# Nanobody variants against a DUF3253 domain-containing protein

Target, a DUF3253 domain-containing protein from Pseudomonadota: MSQESEGHAPETIEQAILDLLTRREPGRTVSPMDVARALGSDHPDDWGPLMQPVRRAAVKLMKEGRLVITRKGRPVDPDDFRGVYRLSLPSDASPDDQGAGNSASV

Starting nanobody, numbered sequentially along the chain: EVKLVESGGGLVQPGGSLRLSCAASGFTFSDAAFGWYRQTPGKQRDLVADIEPLGGTKYGDSVKGRFTISRDNTKNTVYLQMNSLKPEDTAVYYCAAFDLDDDVITYWGQGTQVTVSS

All structures and binding changes here are computed predictions, not measurements.

1. Q: I only have budget for variants that improve binding. Does the nanobody mutation E52Q qualify?
A: It qualifies; predicted binding goes up. In CDR2, E52 forms salt bridges with target R37 and R86 but sits near the target's acidic D34. Glutamine gives up those bridges, keeps the contacts with target S31 and M33, and hydrogen-bonds to D34. Relieving the repulsion apparently outweighs the loss. E52Q is carried forward.

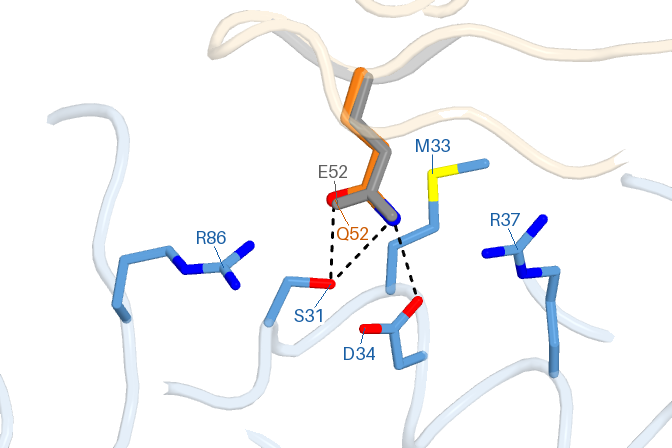
E52Q with target S31, M33, D34, R37 and R86; the old side chain is gray, the new one orange and target residues blue. In every panel, a dashed line is a polar contact in that particular model; only those that persist from model to model count as bonds in the text.

2. Q: Would ordering G56D give me a better binder than I have now?
A: Yes, it is predicted to be better. G56 in CDR2 has no consistent contact, whereas aspartate forms a salt bridge with target R86, which seems worth the nearby negative charge of target D34. G56D is kept.

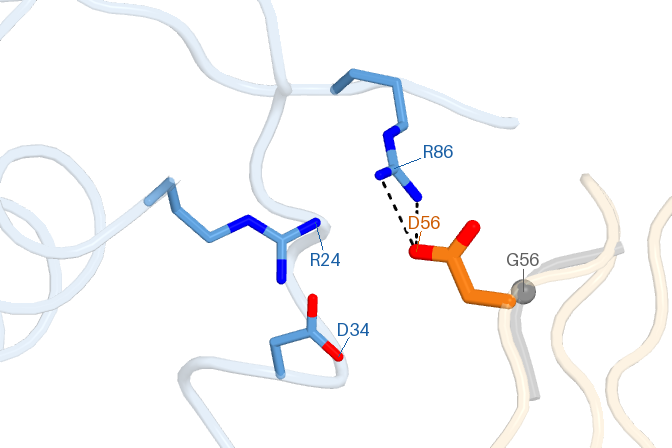
G56D with target R24, D34 and R86.

3. Q: How should F98L rank against the best design so far?
A: Far below it in predicted binding. F98 in CDR3 rests against P44 and W47 on a helical part of the target. With leucine the nanobody cannot be placed reliably, suggesting that the aromatic ring helps anchor it.

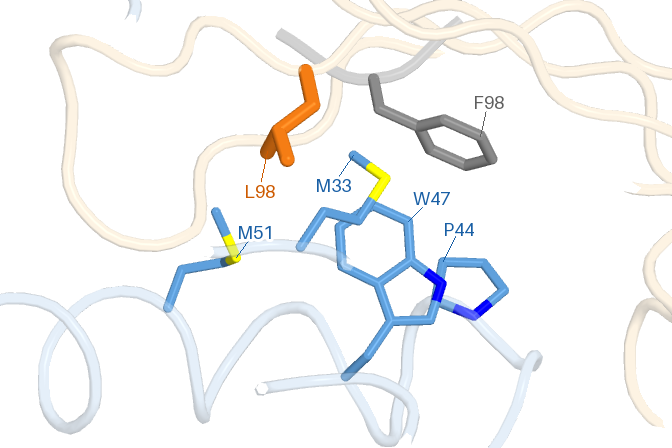
F98L with target M33, P44, W47 and M51.

4. Q: Is D31Y something I'd regret ordering?
A: Probably; predicted binding gets worse. D31 in CDR1 touches V84 in a target loop, while tyrosine meets target G83 instead. The bulky ring may fit this spot poorly.

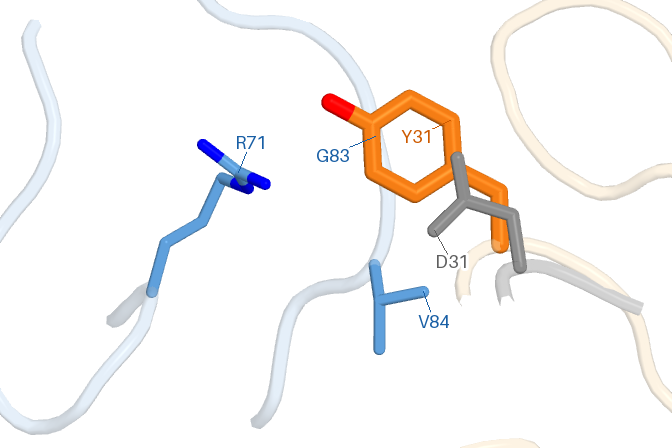
D31Y with target R71, G83 and V84.

5. Q: Does F98I qualify for a budget reserved for improvements?
A: It doesn't; predicted binding drops sharply. Isoleucine still touches target P44 and W47, but nanobody V104 loses its contact with W47. A branched side chain may not support the surrounding packing as phenylalanine does.

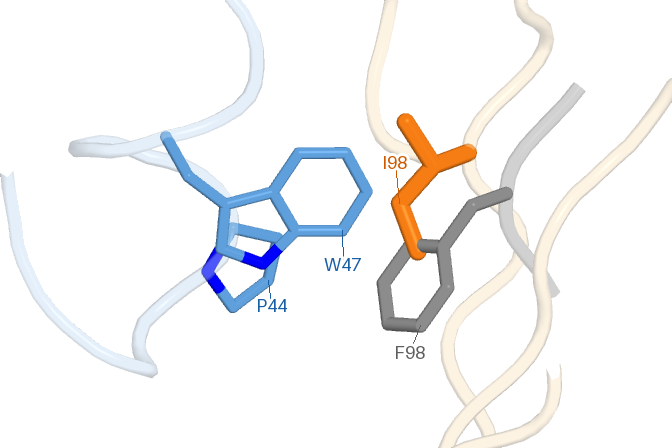
F98I with target P44 and W47.

6. Q: Would ordering K58E give me a better binder?
A: No, a much worse one is predicted. K58 in CDR2 lies against target R37 and forms a salt bridge with target D42. Glutamate keeps only the R37 contact, and the nanobody shifts position. Pairing with D42 seems to matter more than avoiding like charge near R37.

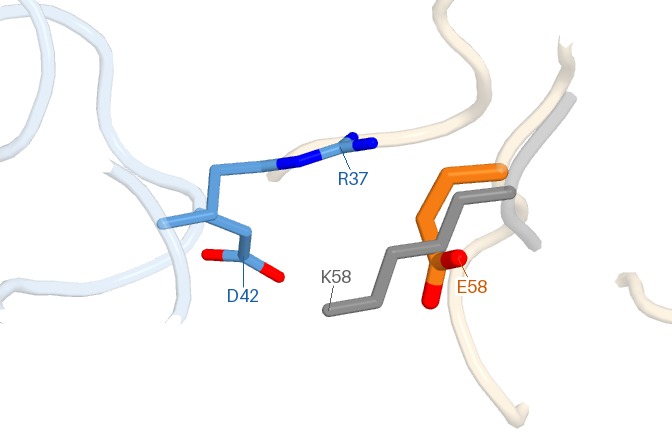
K58E with target R37 and D42.

7. Q: Where does Q52K rank against the best design so far?
A: Far below it in modelled binding. Lysine trades glutamine's hydrogen bonds to target S31 and D34 for a salt bridge with D34. It also brings positive charge near target R37, against which nanobody K58 no longer packs. With both charges nearby, this site appears to suit a neutral hydrogen-bonding group.

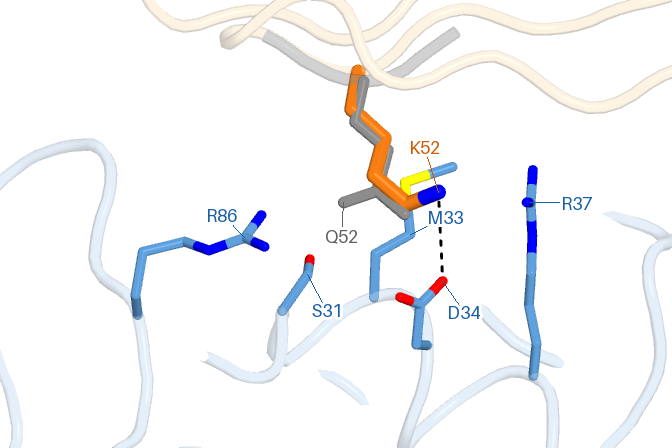
Q52K with target S31, M33, D34, R37 and R86.

8. Q: Would I regret ordering D56E?
A: Probably; computed binding weakens. Glutamate keeps the salt bridge with target R86 and is no longer close to target D34, so the contacts don't explain the decline. The longer side chain may cost more to hold in place.

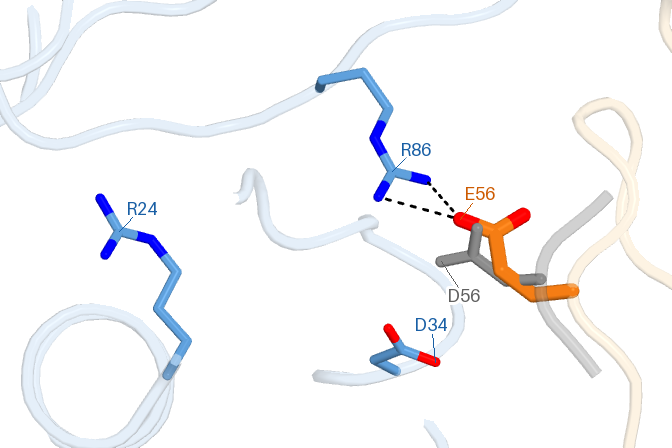
D56E with target R24, D34 and R86.

9. Q: I can pay only for better binding. Does D56R qualify?
A: It doesn't; predicted binding falls steeply. Arginine gains a salt bridge with target D34 but loses the one with target R86, and its charge now sits near both R86 and target R28. This arginine-rich patch seems to favor an acid.

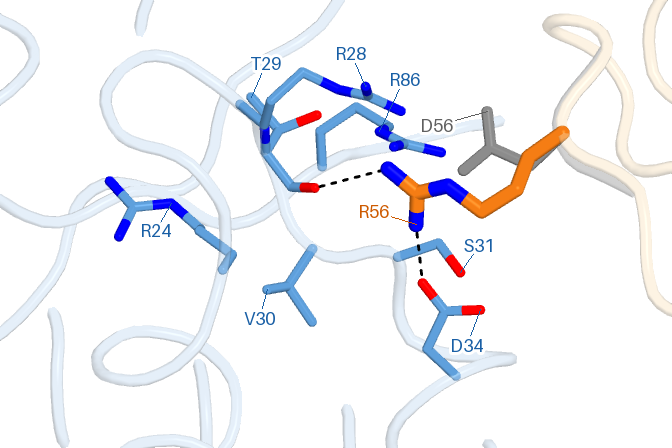
D56R with target R24, R28, D34 and R86.

10. Q: Would D50T give me a better binder than I have now?
A: Yes, a better binder is expected. D50 in CDR2 forms a salt bridge with target R37. Threonine holds R37 through a hydrogen bond and also packs against target M33, so its mixed polar and nonpolar character probably suits both neighbors. The best design so far becomes D50T/E52Q/G56D.

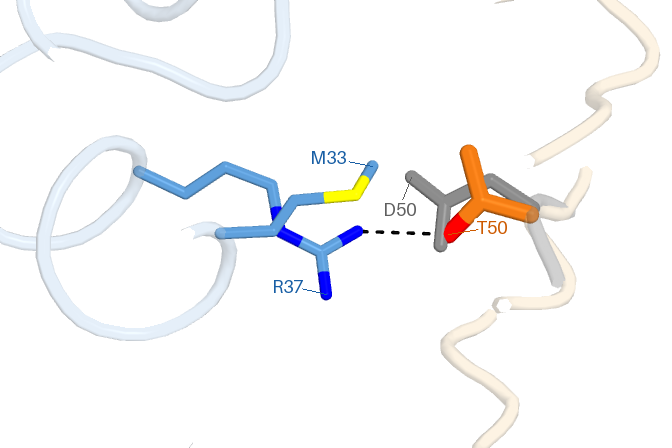
D50T with target M33 and R37.

11. Q: With T50 in place, how should K58E rank against the best design so far?
A: Far below it in predicted binding, as before. The salt bridge with target D42 disappears again, and nanobody T50 loses contact with target M33. This strengthens the case for a positive charge at position 58.

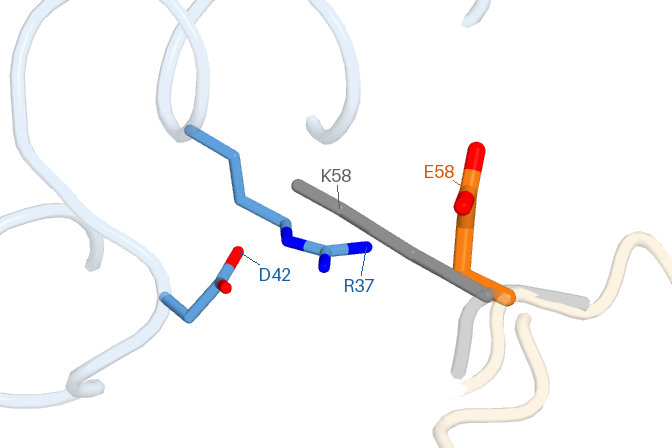
K58E with target R37 and D42.

12. Q: Is D102I something I'd regret ordering, binding-wise?
A: Not really; predicted binding is about the same. Both residues at this CDR3 position make a backbone hydrogen bond with the target's Q52, which may be why the side chain matters little. With no gain, D102 stays.

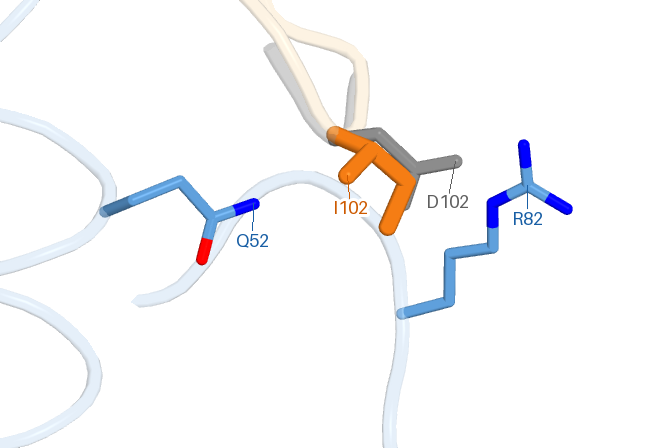
D102I with target Q52 and R82.

13. Q: If I fund only improvements, does F98Y qualify?
A: It doesn't; modelled binding is far weaker. Phenylalanine's fit against target P44 and W47 gives way to a complex too uncertain to interpret. Tyrosine adds only a hydroxyl, for which this nonpolar site may have neither room nor a partner.

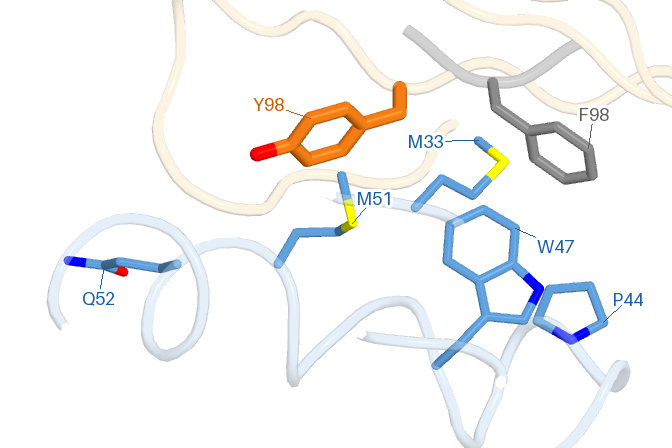
F98Y with target M33, P44, W47, M51 and Q52.

14. Q: Would ordering L100V get me a better binder?
A: No, it is predicted to be much worse. L100 in CDR3 leans on target W47, and valine touches both W47 and target M51, so the contacts alone don't account for the drop. The shorter, beta-branched side chain might fit less snugly or alter the loop.

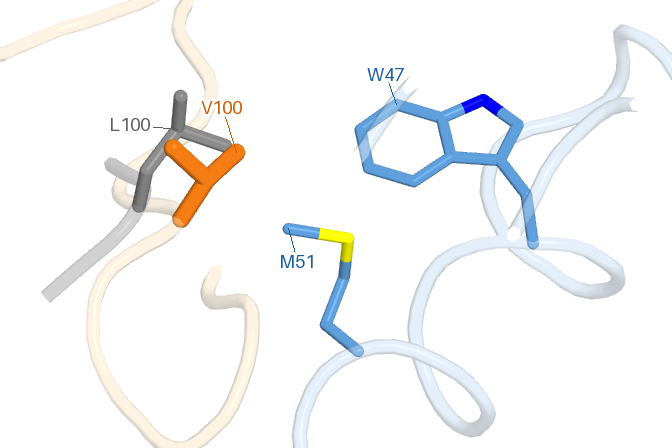
L100V with target W47 and M51.

15. Q: How does P53V rank against the best design so far?
A: About level in predicted binding. Proline and valine both give CDR2 a small nonpolar contact with target V84. Nanobody T50 loses its packing against target M33, at no evident net cost. P53 is retained.

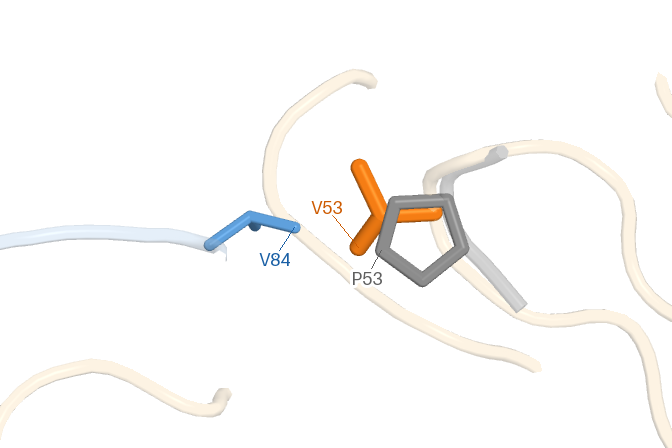
P53V with target V84.

16. Q: Would I regret ordering Q52A?
A: Probably; predicted binding gets much worse. The nanobody's glutamine hydrogen-bonds to target S31 and D34 and touches target M33, while alanine makes no lasting contact. Neutrality alone seems insufficient without reach and hydrogen bonding.

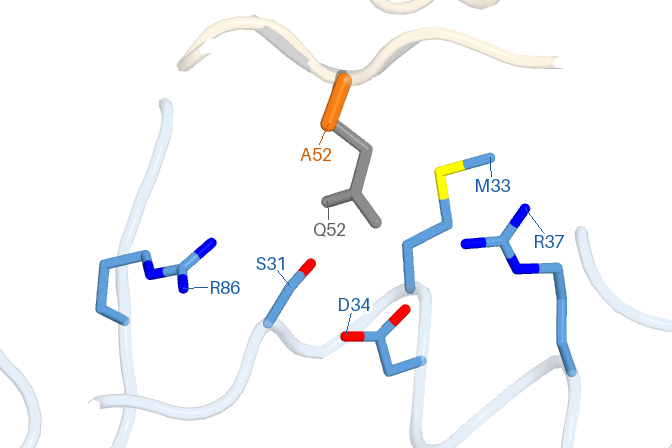
Q52A with target S31, M33, D34, R37 and R86.

17. Q: My budget covers only gains in binding. Does F98M qualify?
A: It doesn't; expected binding falls a long way. Where phenylalanine sits against target P44 and W47, methionine yields no dependable arrangement of the complex. A flexible hydrophobic chain apparently cannot replace the flat ring.

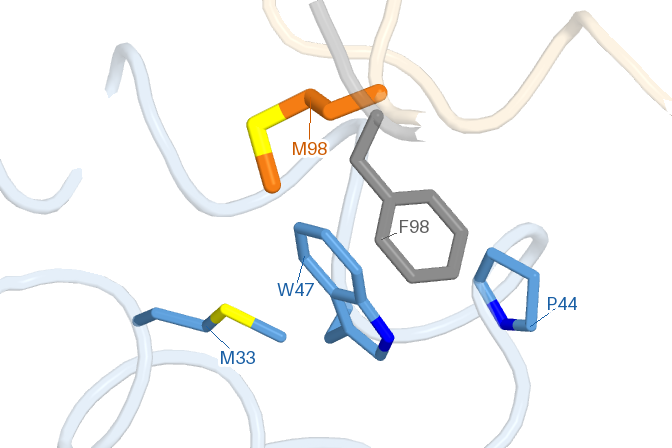
F98M, laid onto the earlier design's pose, with target M33, P44 and W47.

18. Q: Would ordering D31S give me a better binder?
A: No, a roughly equivalent one is predicted. In this design D31 only grazes target V84, as does serine, suggesting that either small residue contributes little. D31 stays.

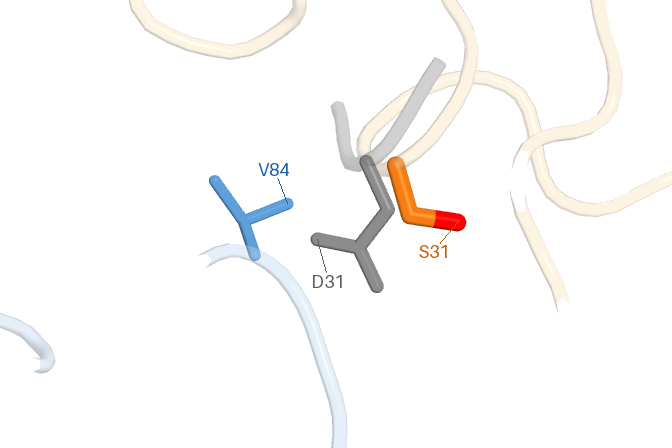
D31S with target V84.

The best design overall is D50T/E52Q/G56D, with a confidently modelled interface and far better predicted binding than the start: EVKLVESGGGLVQPGGSLRLSCAASGFTFSDAAFGWYRQTPGKQRDLVATIQPLGDTKYGDSVKGRFTISRDNTKNTVYLQMNSLKPEDTAVYYCAAFDLDDDVITYWGQGTQVTVSS

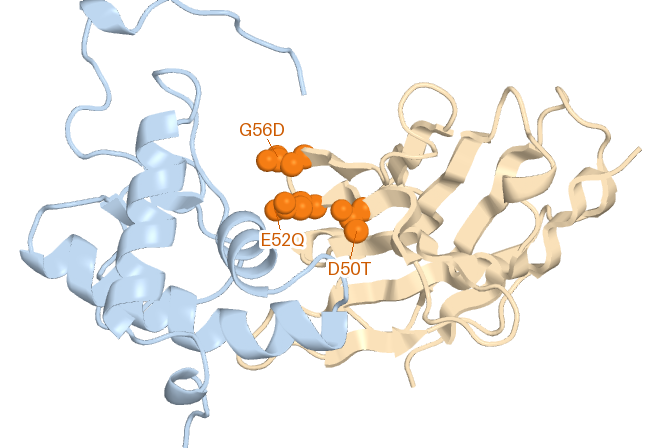
The final complex, with the target pale blue, the nanobody pale orange and the side chains changed by D50T/E52Q/G56D as orange spheres.

The predictions favor a binder that covers the target's helical P44, W47, G48 and M51 patch with well-fitted nonpolar side chains, here F98, L100 and V104 of CDR3. Nanobody Y37, T106 and W108 also touch target P44, though they, like V104, are untested.

In CDR2, the predictions favor chemistry matched to each neighbor: threonine at 50 for target M33 and R37, glutamine at 52 for target S31 and D34, a short acid at 56 for target R86, and lysine at 58 for target D42. At 50 and 52, these neutral polar residues outrank the acids they replace despite giving up salt bridges.

The predictions tolerate D31S, P53V and D102I without gain. They disfavor tyrosine at 31, a charge or alanine at 52, a longer acid at 56, charge reversal at 56 or 58, valine at 100, and every tested replacement of F98, even tyrosine.